# Side-chain swaps in a nanobody modelled against the toxin BrnT

The starting design was a nanobody set against BrnT, the toxin of a type II toxin-antitoxin system from Thermodesulfobacteriota. Its CDR3 lay across an aromatic patch, with CDR2 against neighbouring loops and part of the framework also touching the target. All structures and outcomes here were computed by modelling the complex, and none was measured.

Target sequence: MDIWHTLNGFDFVWDEKKARKNLISHNISFEEACEVFFDPFYKLEDASRHGEERRGLIGYSESGRMLYVVSVEKGDEAWRIVSARKAVKKERRQYEEENDFV

Starting nanobody: QVQLQESGGGLVQPGGSLRLSCAASGLGDSKFGAGWFRQAPGKEREFVAMIDASGSFTDYADSVKGRFTISRDNGKNTVYLQMDSLKPEDTAVYYCAARGFSPSPSEYFDSELSWGQGTQVTVSS

The predicted pose of the binder on its target:
Amino acid sequence: MDIWHTLNGFDFVWDEKKARKNLISHNISFEEACEVFFDPFYKLEDASRHGEERRGLIGYSESGRMLYVVSVEKGDEAWRIVSARKAVKKERRQYEEENDFV
Amino acid sequence: QVQLQESGGGLVQPGGSLRLSCAASGLGDSKFGAGWFRQAPGKEREFVAMIDASGSFTDYADSVKGRFTISRDNGKNTVYLQMDSLKPEDTAVYYCAARGFSPSPSEYFDSELSWGQGTQVTVSS
């Protein structure tokens, strides 16, 4: 079942079962994952796999956690949130070095 | 095209205060997030502070925590950096950086960071 969520005028959607599994496994709600889209210094990377285009976002949630959020465009209507986890060291380094403007 | 203009720099004694402003234009009705960076002579540019597009999250470099406060005026598309308890080590050119966010998914990742030209802050006796 698709859940629709609006944050700061942007529309998001996700599968209810995936959101519950992600919350249990990672202690991260998809509502929090959406907050990363509003970090002005987010790092974008390709998260595509075998024929499915996916975008990985590295950035801060409003609670100050650095997350790695995988999303897919749902047409031009919304982002579909697929998964969210805490960023690992490699991703934290990518965010800090490339966004700190050398 | 987003354009940024910093202001509020100057010469101040140690322990003094300054308030920097970053006025953004070219955003239309887009939300934006912003941050401040600084560069001292002979050093690499470093992060100072950021505020996200919602205004709900702020973050600071350890060296300025408790002394600097980032804030925004939603009605004026302007971000501020209040700098208190200034030290000689804070001497630098301060740059504003900002990103506008389009609510259209197809255009969201087309946004780019914009940079101001910088404003000089000098803390000296």
């Amino acid at each position: 079942m698709d859940i629709w969520h609006t944050l700061n005028g942007f529309d998001f959607v996700w599968d209810e079962k995936k959101a519950r599994k992600n919350l249990i496994s990672h202690n991260i709600s998809f509502e929090e994952a959406c907050e990363v889209f509003f970090d002005p210094f987010y790092k974008l990377e390709d998260a595509s796999r075998h024929g499915e285009e996916r975008r990985g976002l590295i950035g801060y949630s409003e609670s100050g956690r650095m997350l790695y959020v995988v999303s897919v465009e749902k047409g031009d209507e919304a982002w579909r949130i697929v998964s969210a986890r805490k960023a690992v060291k490699k991703e934290r380094r990518q965010y800090e070095e490339e966004n700190d403007f050398v | 095209q987003v354009q940024l203009q910093e202001s509020g720099g100057g010469l101040v004694q140690p322990g003094g205060s300054l308030r920097l402003s970053c006025a953004a234009s070219g955003l239309g009705d887009s939300k934006f997030g912003a941050g401040w960076f600084r560069q001292a002579p002979g050093k690499e540019r470093e992060f100072v502070a950021m505020i996200d597009a919602s205004g709900s999250f702020t973050d600071y470099a350890d060296s300025v925590k408790g002394r600097f406060t980032i804030s925004r005026d939603n009605g004026k598309n302007t971000v501020y950096l209040q700098m208190d308890s200034l030290k000689p080590e804070d001497t630098a050119v301060y740059y504003c950086a900002a990103r506008g966010f389009s609510p259209s998914p197809s255009e969201y990742f087309d946004s780019e960071l914009s940079w101001g030209q910088g404003t000089q802050v000098t803390v000296s006796s």

Numbering is sequential along each chain and follows no antibody scheme. Every swap was made in the nanobody, on the best design so far, called the template.

## CDR2 and the base of CDR3

The first candidate, D52M in CDR2, increased predicted affinity. The aspartate had placed its negative charge close to target E62, whereas methionine packed against target D39, Y60, S61 and E62. The gain probably came from trading repulsion for a flexible, neutral side chain that fitted the space. This candidate became the template.

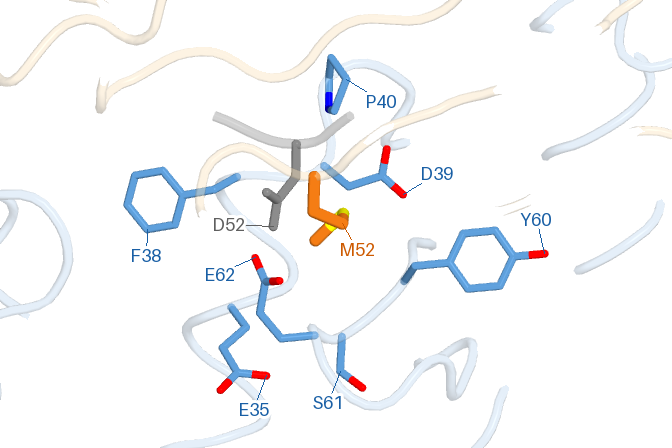
D52M near target D39, Y60, S61 and E62, with the old side chain in gray, the new one in orange and target residues in blue. Here and below, any dashes link polar atoms that lie close in one sampled model; only those that persist from model to model count as bonds in the text.

R99S, in CDR3, made the modelled interaction much weaker. Arginine had hydrogen-bonded to the backbone of target P40 while resting against P40 and Y42. Serine still bonded to that backbone but lost the packing, which suggests that the arginine's long body mattered. The template kept R99.

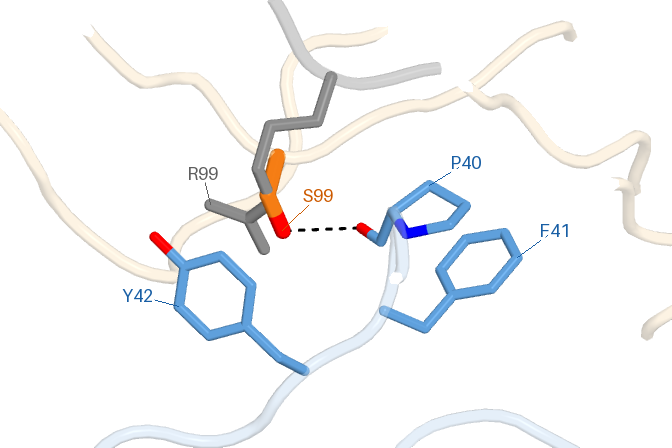
R99S with target P40, F41 and Y42.

In CDR2, F57I was predicted to destabilize the complex greatly. The phenylalanine had covered target Y60, E62 and G64, but isoleucine reached only E62. A shorter, branched hydrophobe apparently could not replace the flat ring, so F57 stayed.

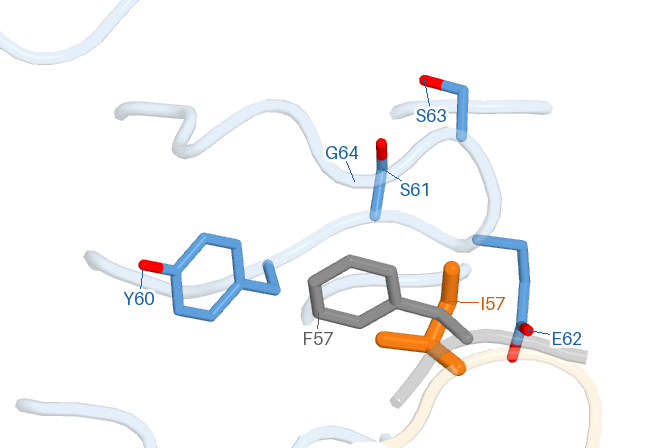
F57I beside the target stretch from Y60 to G64.

With R99T, predicted affinity decreased. Threonine only grazed target P40, giving up both the arginine's hydrogen bond and its contact with target Y42, and it was dropped. Both small replacements pointed to a need for reach here, though the contacts do not explain why serine fared worse.

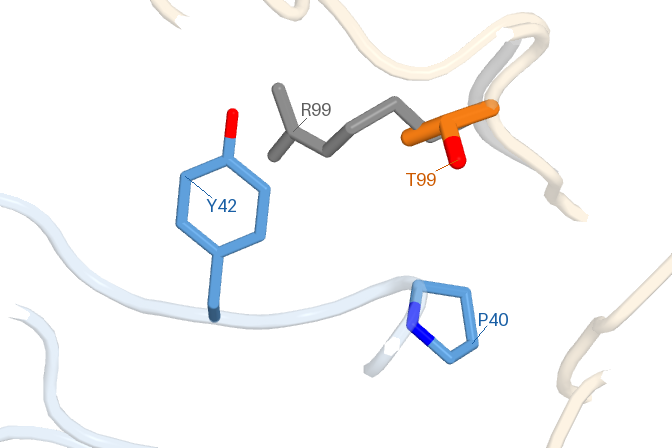
R99T with target P40 and Y42.

## The rim around target D76 and E62

The CDR3 swap S106D left the modelled interaction about the same. Serine had hydrogen-bonded to target D76, while aspartate merely brushed target E73, and nanobody S104 also lost its bond to D76. These polar contacts seemed to count for little, perhaps because water could replace them. The template was unchanged.

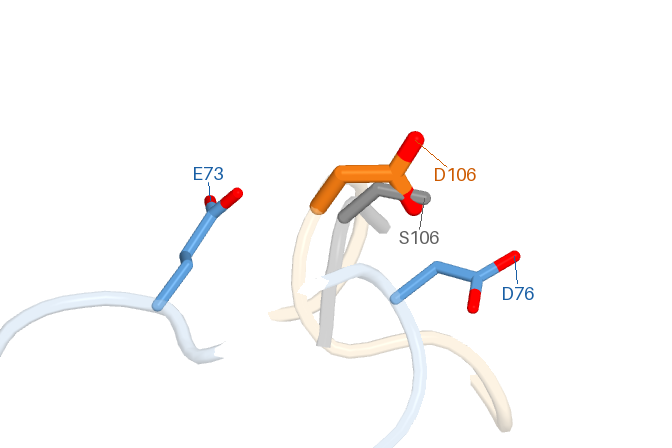
S106D near target E73 and D76.

S54R, in CDR2, made the modelled interaction stronger. Serine had offered a hydrogen bond to target E62. Arginine lay against E62, bonded to it through the backbone and formed a salt bridge with target E35. A positive charge plausibly suited this acidic patch, but nanobody A53 also gained a backbone bond to E62, so the loop's position may have mattered too. R54 joined M52 in the template.

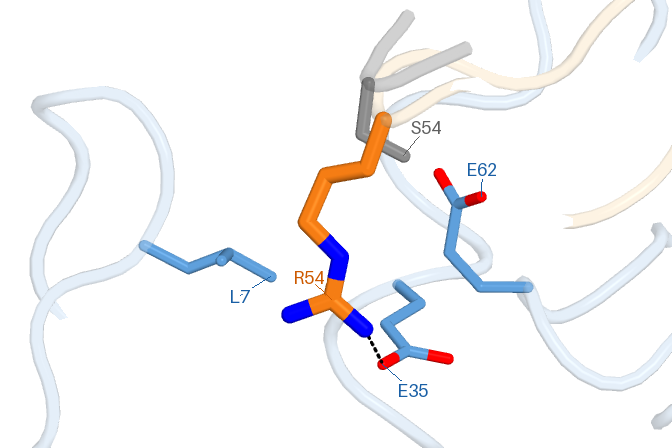
S54R with target L7, E35 and E62.

## CDR1 and the aromatic face under CDR3

Predicted affinity fell sharply with G33I in CDR1. In the template, this glycine lay close enough to target F38 for a hydrogen bond between their backbones. Isoleucine lost that bond and put its side chain against target F38 and P40, while nanobody M50 lost contact with target Y60 and F101. The added bulk probably disturbed the surrounding fit, and the swap was discarded.

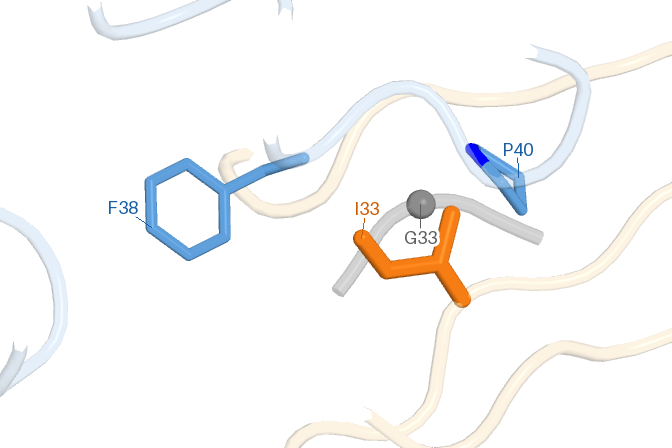
G33I with target F38 and P40.

G33R also left the modelled interaction far weaker. Arginine replaced the glycine's backbone contact with a side-chain bond to the backbone of target F38, and it leaned on F38 and P40. However, nanobody S56 no longer packed against target E62, and M50 again lost target F101. A flexible, charged side chain seemed to crowd the site as well, so glycine remained.

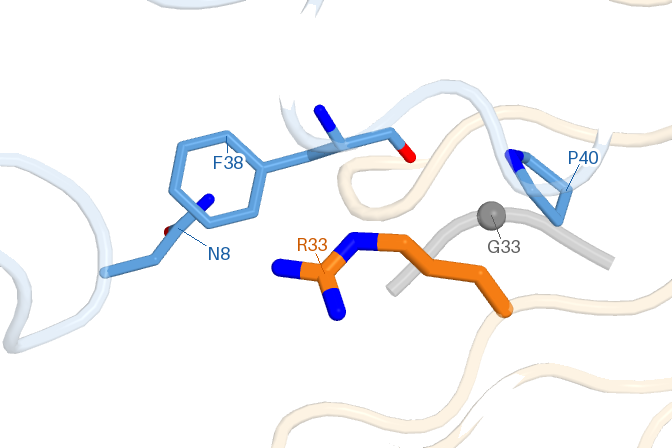
G33R with target N8, F38 and P40.

In CDR3, F109V produced no real change in predicted affinity. The ring had touched target F37, Y42, L44, R55, L57 and W79, and valine still packed against F37, L44 and W79. Nanobody D110 gained a salt bridge with target R55, which may have offset the smaller hydrophobic footprint. The template retained F109.

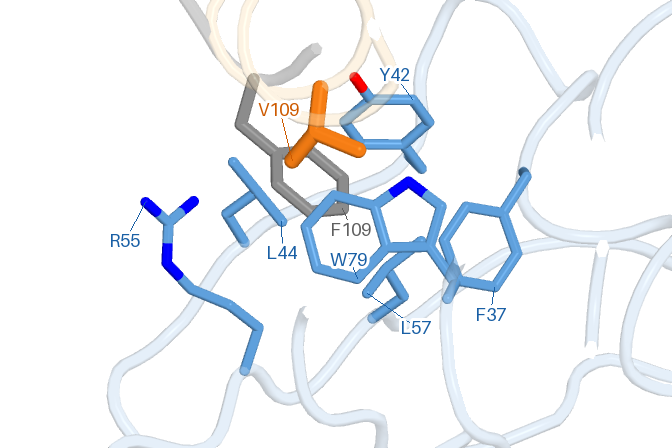
F109V among target F37, Y42, L44, R55, L57 and W79.

S104T, also in CDR3, was predicted to leave the complex about as stable as before. Serine's hydrogen bond to target D76 gave way to a glancing contact from threonine. As with S106D, losing a bond to D76 had little apparent cost, and the swap was not kept.

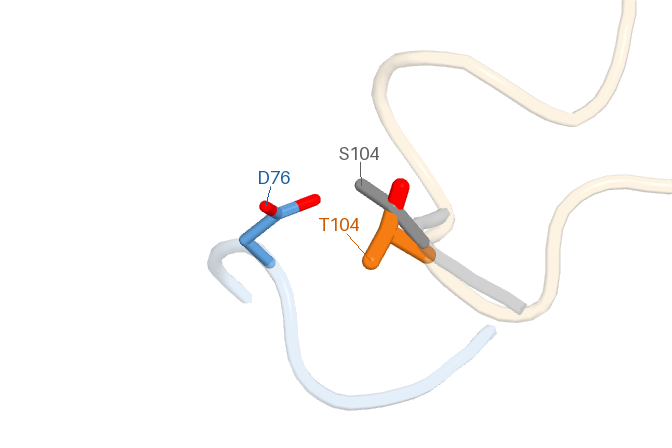
S104T beside target D76.

Back in CDR1, G33W was predicted to destabilize the complex severely. In place of the glycine's backbone contact, tryptophan bonded to the backbone of target F38 and spread over F38, D39 and P40. Meanwhile nanobody F47 and M50 lost target F101, and M50 lost target Y60. Like isoleucine and arginine, it seemed to buy local contact at the expense of the wider interface, and it was set aside.

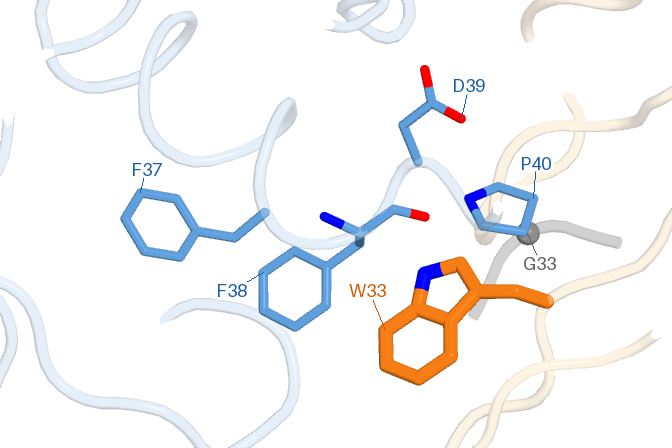
G33W with target F37, F38, D39 and P40.

The modelled interaction was essentially unchanged by Y108M in CDR3. Tyrosine had rested on target F10, F37 and W79 and hydrogen-bonded to the F37 backbone. Methionine touched target F37 and F38, while nanobody P105 gained a backbone bond to target W79. The patch appeared able to accept another hydrophobic shape, but Y108 stayed in the template.

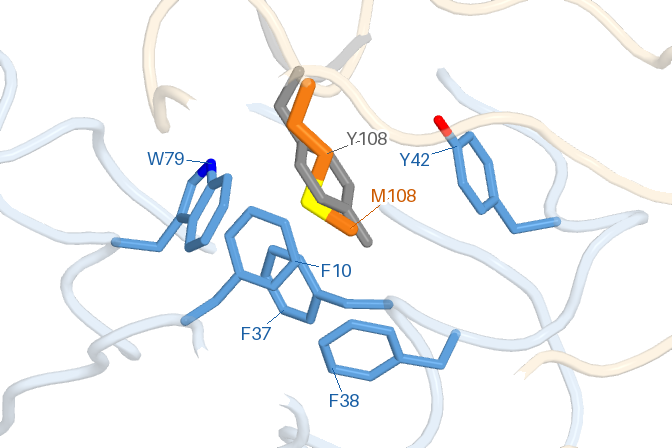
Y108M among target F10, F37, F38, Y42 and W79.

## The target loop from D39 to Y42 and the surface around E62

R54G, in CDR2, increased predicted affinity. Glycine gave up the salt bridge to target E35 and the packing against target E62, keeping only the backbone bond to E62. The contacts do not explain the gain, although glycine may have eased the turn. Both arginine and glycine made that backbone bond, which the original serine had lacked, so loop geometry may have mattered more than charge. G54 went into the template.

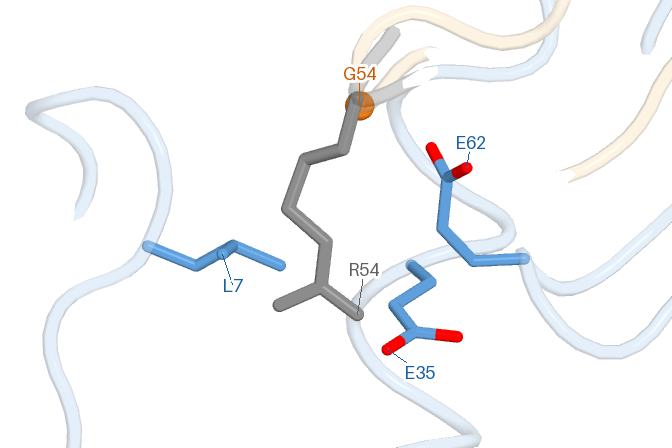
R54G with target L7, E35 and E62.

M52F weakened the modelled interaction. Compared with methionine, the ring added contact with target F38 and P40 but lost S61, and nanobody G54 and G55 lost their backbone bonds to target E62. The rigid ring probably displaced the CDR2 turn that methionine had accommodated. M52 was retained.

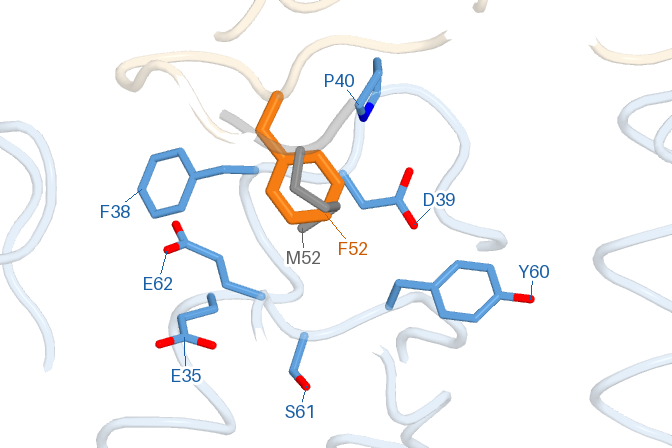
M52F near target F38, D39, P40, Y60, S61 and E62.

At the start of CDR3, A97Y caused a large decrease in predicted affinity. Alanine had sat against target F41. Tyrosine touched both F41 and P40, and nanobody M50 exchanged its contact with target Y60 for one with P40. The space was probably too tight for a ring, so A97 stayed.

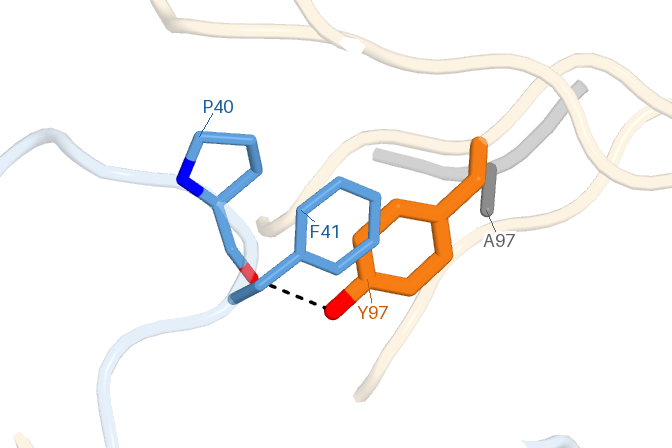
A97Y with target P40 and F41.

A34I, in CDR1, was predicted to destabilize the complex. Alanine had lightly touched target P40 and F41, whereas isoleucine only skimmed P40. A few contacts appeared elsewhere, so the cause is unclear, though crowding is possible. The swap was not carried forward.

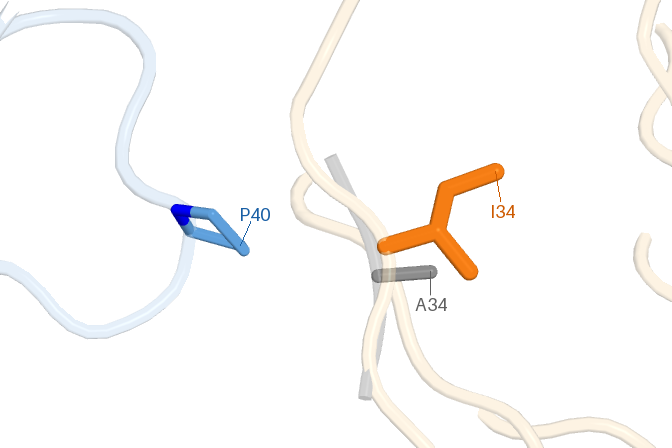
A34I beside target P40.

## The resulting interface

The best design overall carried D52M/S54G, having reached glycine by way of arginine. Its predicted affinity was much higher than that of the start, and its interface was modelled with confidence.

Final nanobody: QVQLQESGGGLVQPGGSLRLSCAASGLGDSKFGAGWFRQAPGKEREFVAMIMAGGSFTDYADSVKGRFTISRDNGKNTVYLQMDSLKPEDTAVYYCAARGFSPSPSEYFDSELSWGQGTQVTVSS

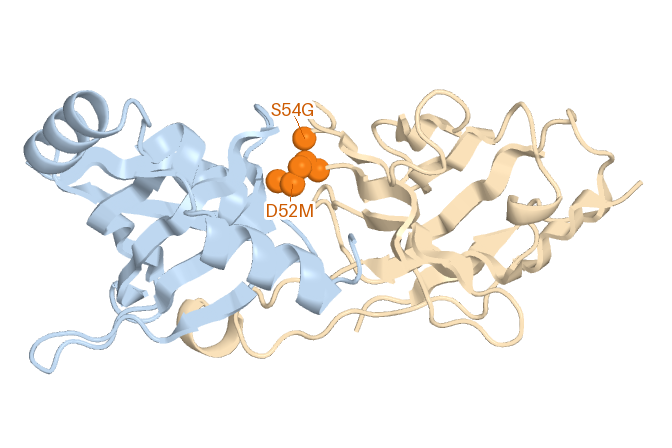
The whole final complex, with the target in pale blue, the nanobody in pale orange and the side chains that differ from the start as orange spheres.

Against this target, the predictions favored a snug fit around its P40–Y42 loop and Y60–G64 stretch. On the nanobody, that meant a long arginine at 99, an aromatic ring at 57 and a flexible, neutral methionine at 52. Glycine did best at 54, within a turn whose backbone bonded to target E62. Hydrophobic residues at 108 and 109 covered target F37 and its neighbours with some freedom of shape, while positions 104 and 106 tolerated losing their bonds to target D76.

The predictions disfavored an acid or a rigid ring at 52, a short side chain at 99 and the loss of the ring at 57. They also argued against added bulk near target F38, P40 and F41, where the nanobody did best with glycine at 33 and alanine at 34 and 97.